Interviewer: The target is the toxin CcdB: MARYDFYRNADGNGYLLDVQSDLLEGLNTRVVIPLMPPQIAPVPGRRLNPTFAIDGKDHVMVTQFISAFTASELSDAEGNLSKHHDDIVAALDMLFQGF

The starting binder is this nanobody, numbered sequentially: QVQLVESGGGLVQAGGSLRLSCAASGRTFSPLFMGWYRQAPGKQRELVAAIDFDGTTNYGDFVKGRFTISRGNAKNTVYLQMNSLSVEDTAVYYCAAPYYGPSEKNPGKRGFTLYWGQGTQVTVSS

A model of the two together, with the target as the first chain:
Amino acid sequence: MARYDFYRNADGNGYLLDVQSDLLEGLNTRVVIPLMPPQIAPVPGRRLNPTFAIDGKDHVMVTQFISAFTASELSDAEGNLSKHHDDIVAALDMLFQGF
Amino acid sequence: QVQLVESGGGLVQAGGSLRLSCAASGRTFSPLFMGWYRQAPGKQRELVAAIDFDGTTNYGDFVKGRFTISRGNAKNTVYLQMNSLSVEDTAVYYCAAPYYGPSEKNPGKRGFTLYWGQGTQVTVSS
Repeated sequence: MARYDFYRNADGNGYLLDVQSDLLEGLNTRVVIPLMPPQIAPVPGRRLNPTFAIDGKDHVMVTQFISAFTASELSDAEGNLSKHHDDIVAALDMLFQGF
Repeated sequence: QVQLVESGGGLVQAGGSLRLSCAASGRTFSPLFMGWYRQAPGKQRELVAAIDFDGTTNYGDFVKGRFTISRGNAKNTVYLQMNSLSVEDTAVYYCAAPYYGPSEKNPGKRGFTLYWGQGTQVTVSS
């Protein structure tokens, strides 16, 4: 499990994005954020809810739904969004710092 | 598990108004947001209006100030006031609310889904 890995949503279309630092790899829990298809996501807020393409389809990072799961509660990893590091960090900064 | 019940649909003349309501109930209802979506025959479902738990609202571009979403005194109820209706507003209107937690479909996993009501028909005649 690595930072910015994304896992299939267990309950339908979409993914869960791992935003936890790799320095915390040994924890039993992972901090995740839903990546929702636009059809089921709220209208994206400014910096808070960036949109990423996964396999040619847009997904909204619903940062305010941040949660912690045990690693065993995650499905199979599908890929990694590290190329979007700046947008992901900006969204987390908006959630936690407001800037 | 989560149950959404819409009401208030019906037949209305163009230029008229309707008020839709949606009550959410269920085991783990915590309305991070609730929203109204619509689907006309042969078209994709589209967002009409959503309201977050803090009262922040969002509207689809086609609304153009004609519709207003609000939350009732019971936090699990939302309303959609629709004014200045036109034939293009004819659709089935669905209430939706998020669920985020233990998966019923895949025991031992967690996930998210959007629960939908059964829908209420809105028909605007010219």

All structures and binding outcomes here are predictions from modelled complexes, not measurements.

What would you anticipate from a binder with arginine in place of Pro98, phenylalanine in place of Lys109 and lysine in place of Arg110?

Designer: A large predicted decline. In the starting CDR3 loop, Pro98 rests on target Phe65, Lys109 hydrogen-bonds to the target backbone at Ser72 and Leu74, and Arg110 forms a salt bridge with target Glu73. The mutant cannot be placed reliably, and no single edit can be blamed. The starting design remains the incumbent.

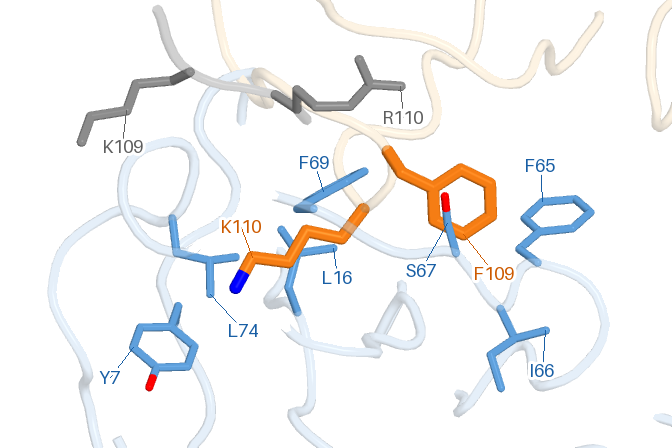
Phenylalanine in place of Lys109 and lysine in place of Arg110, overlaid on the earlier pose near target Phe69 and Leu74, with old side chains gray, new ones orange and target residues blue. Each close-up shows one of several predicted models, with close polar atoms joined by dashes; the text follows the consensus of the predictions, so the two can differ.

Interviewer: What's the verdict on arginine in place of Tyr100, aspartate in place of Asn106 and leucine in place of Arg110?

Designer: Unfavourable, with much weaker predicted binding and no dependable pose. Tyr100 normally covers a largely nonpolar target patch including Leu16, Pro34 and Phe69, where a charge may be costly. Asn106's hydrogen bond to target Ala10 and Arg110's pairing with target Glu73 are also at risk.

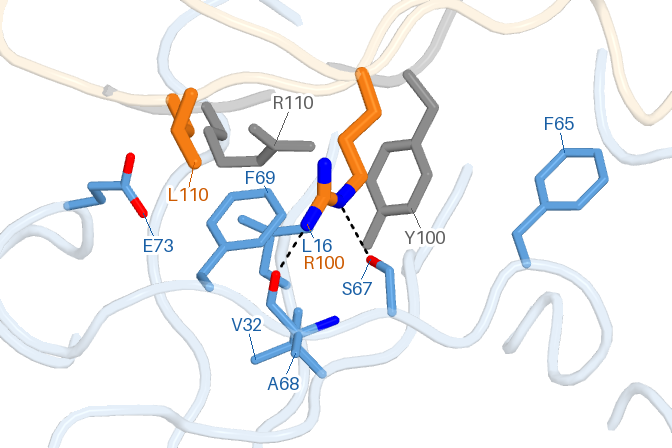
Arginine in place of Tyr100 and leucine in place of Arg110, with target Phe65, Phe69 and Glu73.

Interviewer: What do you expect from methionine in place of Phe33, asparagine in place of Glu104 and tyrosine in place of Lys109?

Designer: Predicted binding is comparable to the incumbent's. In CDR1, methionine keeps the nonpolar contacts with target Pro42 and Phe65 and adds Val43. Binder position 104 only grazes target Asp11 either way, while tyrosine trades lysine's hydrogen bonds for packing against target Leu74 and Ser75. None is retained.

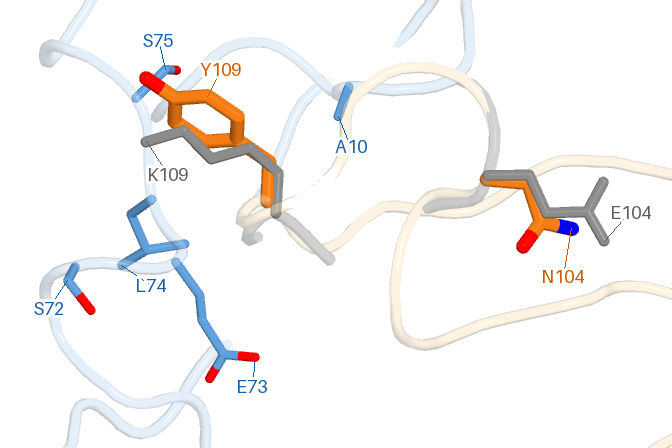
Tyrosine in place of Lys109 and asparagine in place of Glu104, with target Ala10, Leu74 and Ser75.

Interviewer: Does the mutant with asparagine in place of Lys105 bind less or more avidly?

Designer: About equally, by prediction, so the incumbent stays. Lysine merely brushes target Ala10 and Asp11, and asparagine makes no lasting contact. Binder Arg110 loses its salt bridge to target Glu73, which suggests that pairing is dispensable.

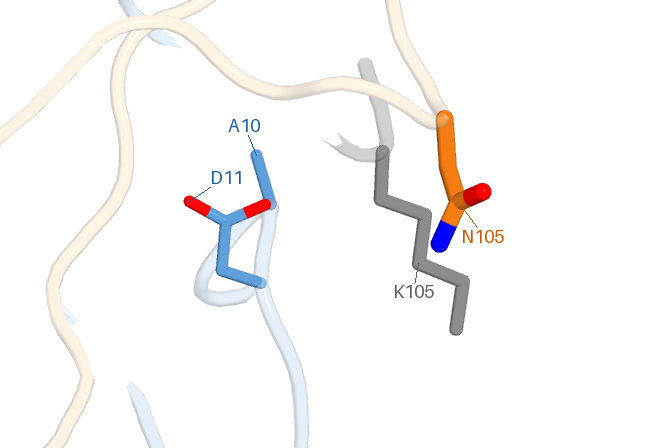
Asparagine in place of Lys105, with target Ala10 and Asp11.

Interviewer: Would glutamine in place of Leu114 beat the incumbent?

Designer: Probably not; they are predicted to be even. Both side chains lie against target Ile40, with glutamine's methylene groups presumably standing in for leucine.

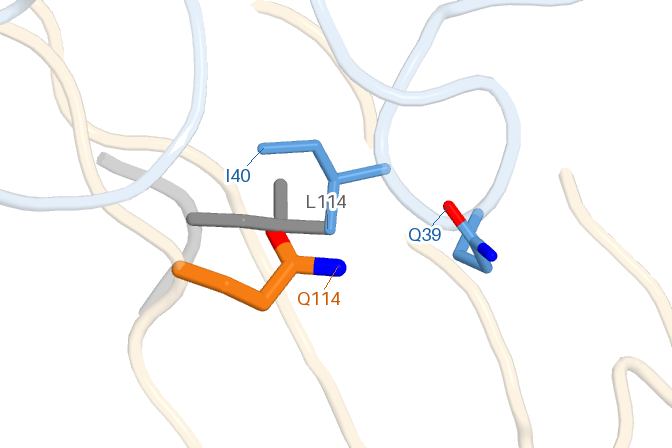
Glutamine in place of Leu114, with target Gln39 and Ile40.

Interviewer: Predict how glutamine in place of Phe112 affects complex formation.

Designer: It is predicted to be strongly disfavoured. This CDR3 ring nestles among target Asn9, Gly14, Leu16, Pro34, Met36 and Ile40. The mutant's placement is uncertain, but a smaller, polar amide probably cannot fill that mostly hydrophobic pocket.

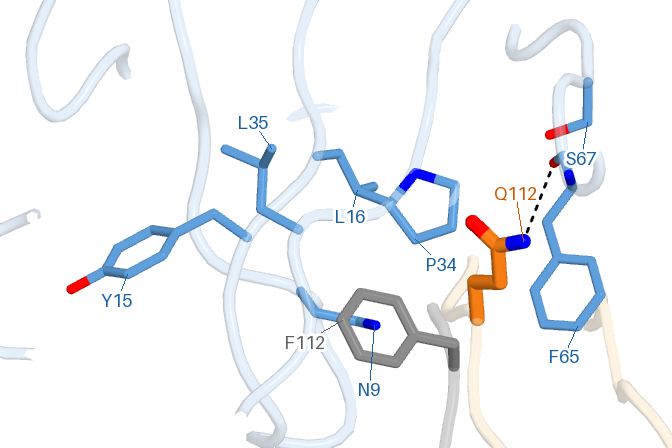
Glutamine in place of Phe112, with target Asn9, Leu16 and Pro34.

Interviewer: What would you anticipate from leucine in place of Thr57, leucine in place of Arg110 and alanine in place of Gly111?

Designer: A predicted decline. Thr57, in CDR2, has no consistent partner, and Gly111 only skims target residues 9 to 11. Arg110, against target Phe69 and Glu73, seems to have most to lose, but combined edits and an unreliable pose leave the cause open.

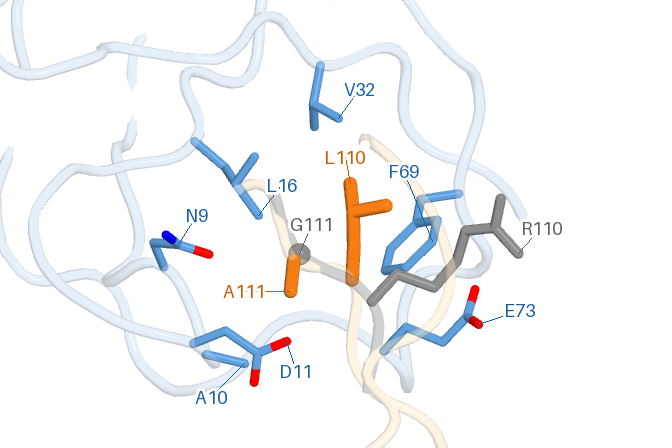
Leucine in place of Arg110 and alanine in place of Gly111, with target Ala10, Phe69 and Glu73.

Interviewer: What's the verdict on isoleucine in place of Leu114?

Designer: Neutral, with predicted binding essentially unchanged. One branched hydrocarbon replaces another against target Ile40. Binder Phe33 and Tyr37 pick up contacts nearby without evident benefit, so leucine stays.

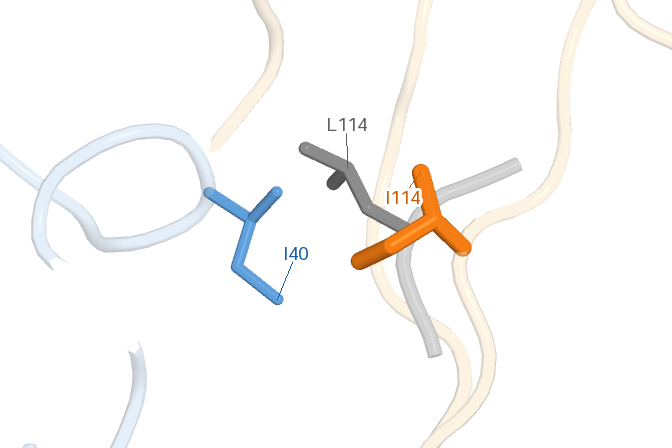
Isoleucine in place of Leu114, with target Ile40.

Interviewer: How should valine in place of Tyr100 compare with the incumbent?

Designer: Binding is expected to be comparable. Tyrosine reaches target Leu16, Pro34, Phe65, Ser67 and Phe69, whereas valine keeps only Phe69. The contacts don't explain this tolerance: a residue can touch a broad surface without being essential. The incumbent stands.

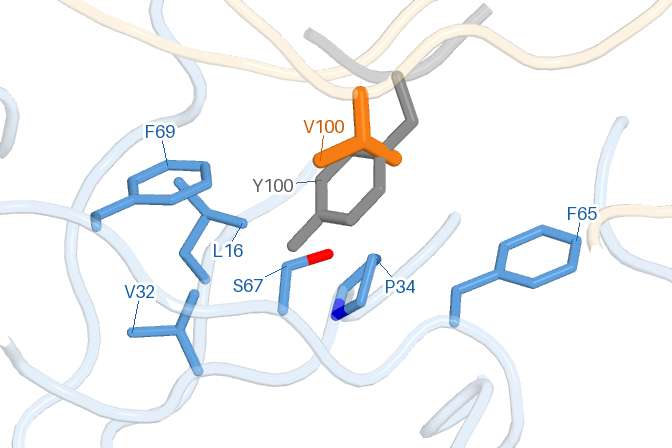
Valine in place of Tyr100, with target Leu16, Pro34, Phe65 and Phe69.

Interviewer: With methionine in place of Pro98, histidine in place of Gly111 and leucine in place of Phe112, is binding less or more avid?

Designer: Less avid, the prediction says, and the pose is unresolved. Leucine may underfill the pocket at target Leu16 and Pro34, or histidine may crowd the target loop around Ala10. The effect of replacing proline beside target Phe65 cannot be separated out.

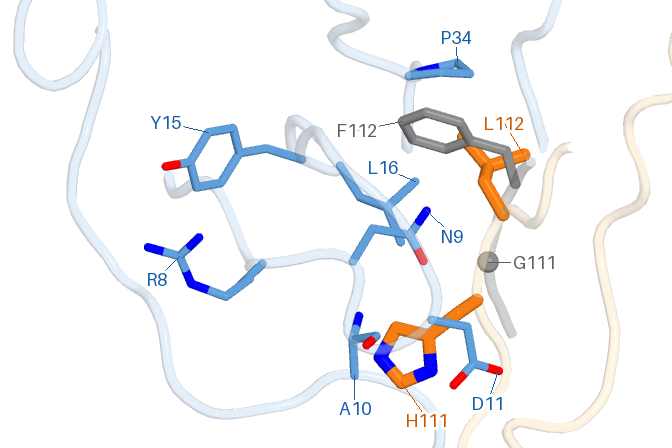
Leucine in place of Phe112 and histidine in place of Gly111, with target Ala10, Leu16 and Pro34.

Interviewer: Would alanine in place of Glu104, leucine in place of Arg110 and arginine in place of Phe112 beat the incumbent?

Designer: Probably not; it is predicted to fall far short, with no trustworthy pose. Glu104 has little contact to lose, but Arg110 engages target Phe69 and Glu73, and the Phe112 edit offers a charge to a greasy pocket. Either could plausibly hurt.

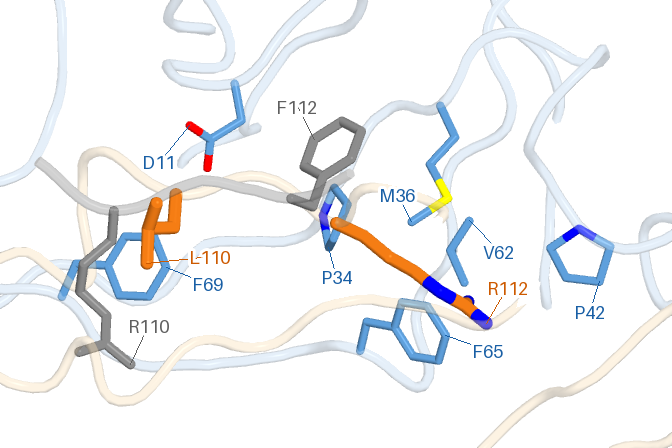
Arginine in place of Phe112 and leucine in place of Arg110, overlaid on the earlier pose near target Pro34, Met36 and Phe69.

Interviewer: Predict the effect of methionine in place of Pro98, asparagine in place of Lys105 and alanine in place of Gly111.

Designer: Complex formation is predicted to be strongly favoured, and this mutant becomes the incumbent. Methionine keeps proline's contact with target Phe65 and extends to target Met36. Alanine settles against target Ala10 and Asp11, which glycine hardly reaches, while Asn105 stays peripheral. Elsewhere, binder Tyr37 meets target Ile40, and binder Leu47 and Ala50 meet target Pro42, although binder Tyr100 leaves target Phe65.

Since the asparagine edit is neutral alone, closer packing at 98, 111 or both is the likely reason. Each also appears in an earlier losing mutant, so companion edits matter.

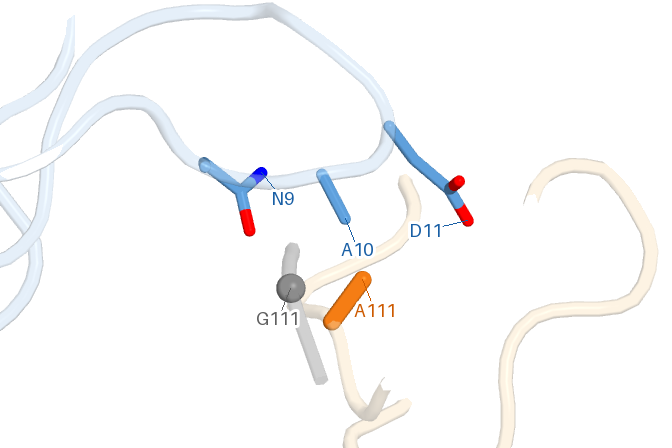
Alanine in place of Gly111, with target Asn9, Ala10 and Asp11.

Interviewer: What would you anticipate from proline in place of Met98, arginine in place of Pro102 and aspartate in place of Asn106?

Designer: A large predicted decline. Proline gives up target Met36, and aspartate loses Asn106's packing and hydrogen bond at target Ala10. Its negative charge may also sit badly near target Asp11, which Arg102 just grazes. The individual costs are unknown.

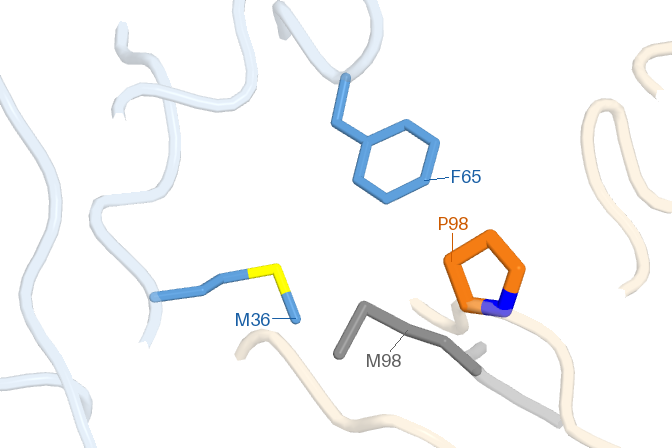
Proline in place of Met98, with target Met36 and Phe65.

Interviewer: What's the verdict on aspartate in place of Ala50, valine in place of Tyr100 and isoleucine in place of Asn106?

Designer: Neutral for predicted binding, so none carries forward. In CDR2, aspartate keeps contact with target Pro42 and hydrogen-bonds to the backbone of target Val43. Valine retains target Phe69 but loses Ser67, and isoleucine touches target Ala10 without the hydrogen bond. Gains and losses may cancel, or all may be small.

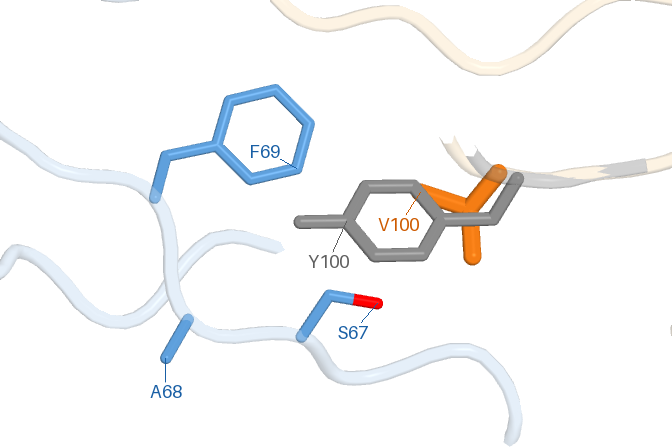
Valine in place of Tyr100, with target Ser67, Ala68 and Phe69.

Interviewer: What is expected of arginine in place of Ala111?

Designer: Predicted binding is greatly impaired relative to the incumbent. Arginine still touches target Ala10 and Asp11, but binder Thr113 loses its hydrogen bond and packing with that aspartate. The added bulk probably disturbs a close fit, despite the complementary charge.

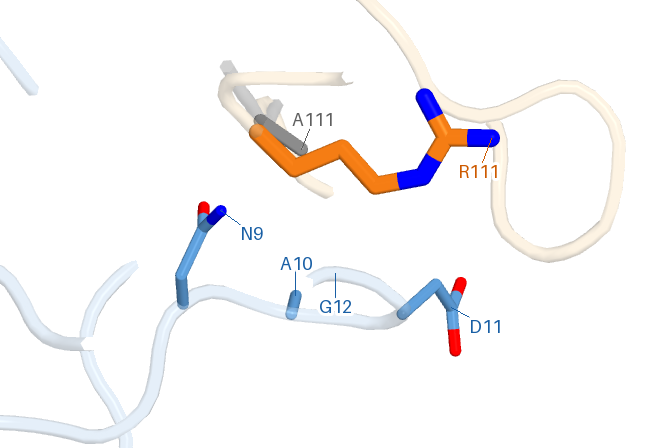
Arginine in place of Ala111, with target Ala10, Asp11 and Gly12.

Interviewer: Does arginine in place of Pro102, alone, make binding less or more avid?

Designer: More avid, by prediction, making this the incumbent. Proline has no stable contact and arginine scarcely reaches target Asp11, so direct contacts explain little. Binder Asn105 gains a hydrogen bond to the backbone of target Ala10, and binder Phe112 adds target Asn13, perhaps because CDR3 settles differently without proline. The earlier loss involving Arg102 therefore probably reflects its companion edits.

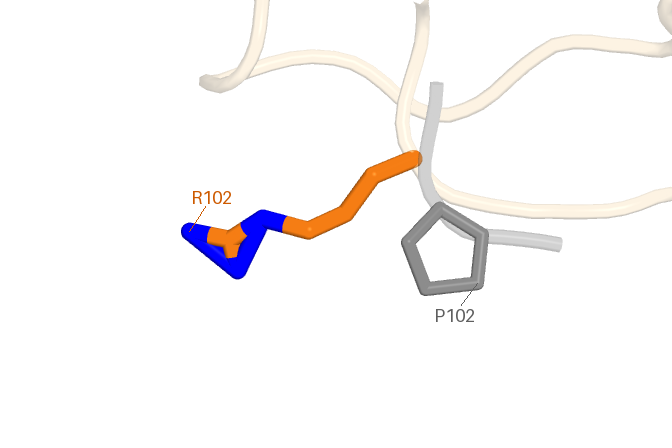
Arginine in place of Pro102, with no target residue close enough to be drawn.

Interviewer: Would tyrosine in place of Ala50 beat the incumbent?

Designer: Probably not; predicted binding falls far short. Tyrosine still meets target Pro42, but binder Phe33 loses that contact. Binder Glu104 and Asn105 lose hydrogen bonds to target Asp11 and Ala10, and gains at binder Tyr100 and Asn106 apparently fail to compensate. The large ring may shift how the nanobody sits.

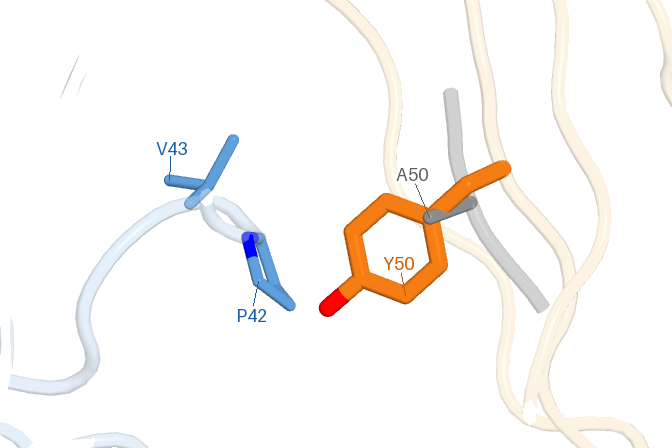
Tyrosine in place of Ala50, with target Pro42 and Val43.

Interviewer: Which design is best overall?

Designer: The one carrying Met98, Arg102, Asn105 and Ala111, predicted to bind far better than the start: QVQLVESGGGLVQAGGSLRLSCAASGRTFSPLFMGWYRQAPGKQRELVAAIDFDGTTNYGDFVKGRFTISRGNAKNTVYLQMNSLSVEDTAVYYCAAMYYGRSENNPGKRAFTLYWGQGTQVTVSS

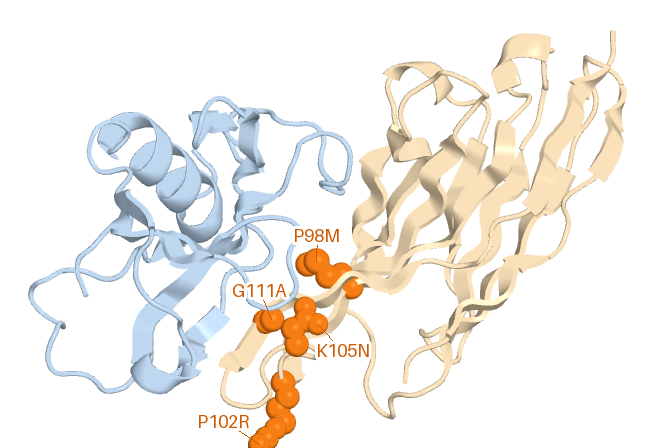
The final complex, with the target pale blue, the binder pale orange and side chains that differ from the start as orange spheres.

Interviewer: What does this target want from a binder?

Designer: The predictions favour a hydrophobic core supplied mainly by CDR3. Phe112 has the clearest support, against target Leu16, Pro34 and Met36. Met98, spanning target Met36 and Phe65, and a small Ala111, against target Ala10 and Asp11, are favoured in combination. Around them, binder residues 103 to 105 and Thr113 hydrogen-bond to target Asp11, and arginine is preferred to proline at 102. Arg110 seems worth keeping against target Phe69 and Glu73: every mutant replacing it fares worse, though none isolates it.

Binder positions 100 and 114 allow some variety, with valine tolerated at the first and glutamine or isoleucine at the second. The predictions argue against a polar replacement for Phe112, and against bulky side chains at 50 and 111, where alanine already reaches the target.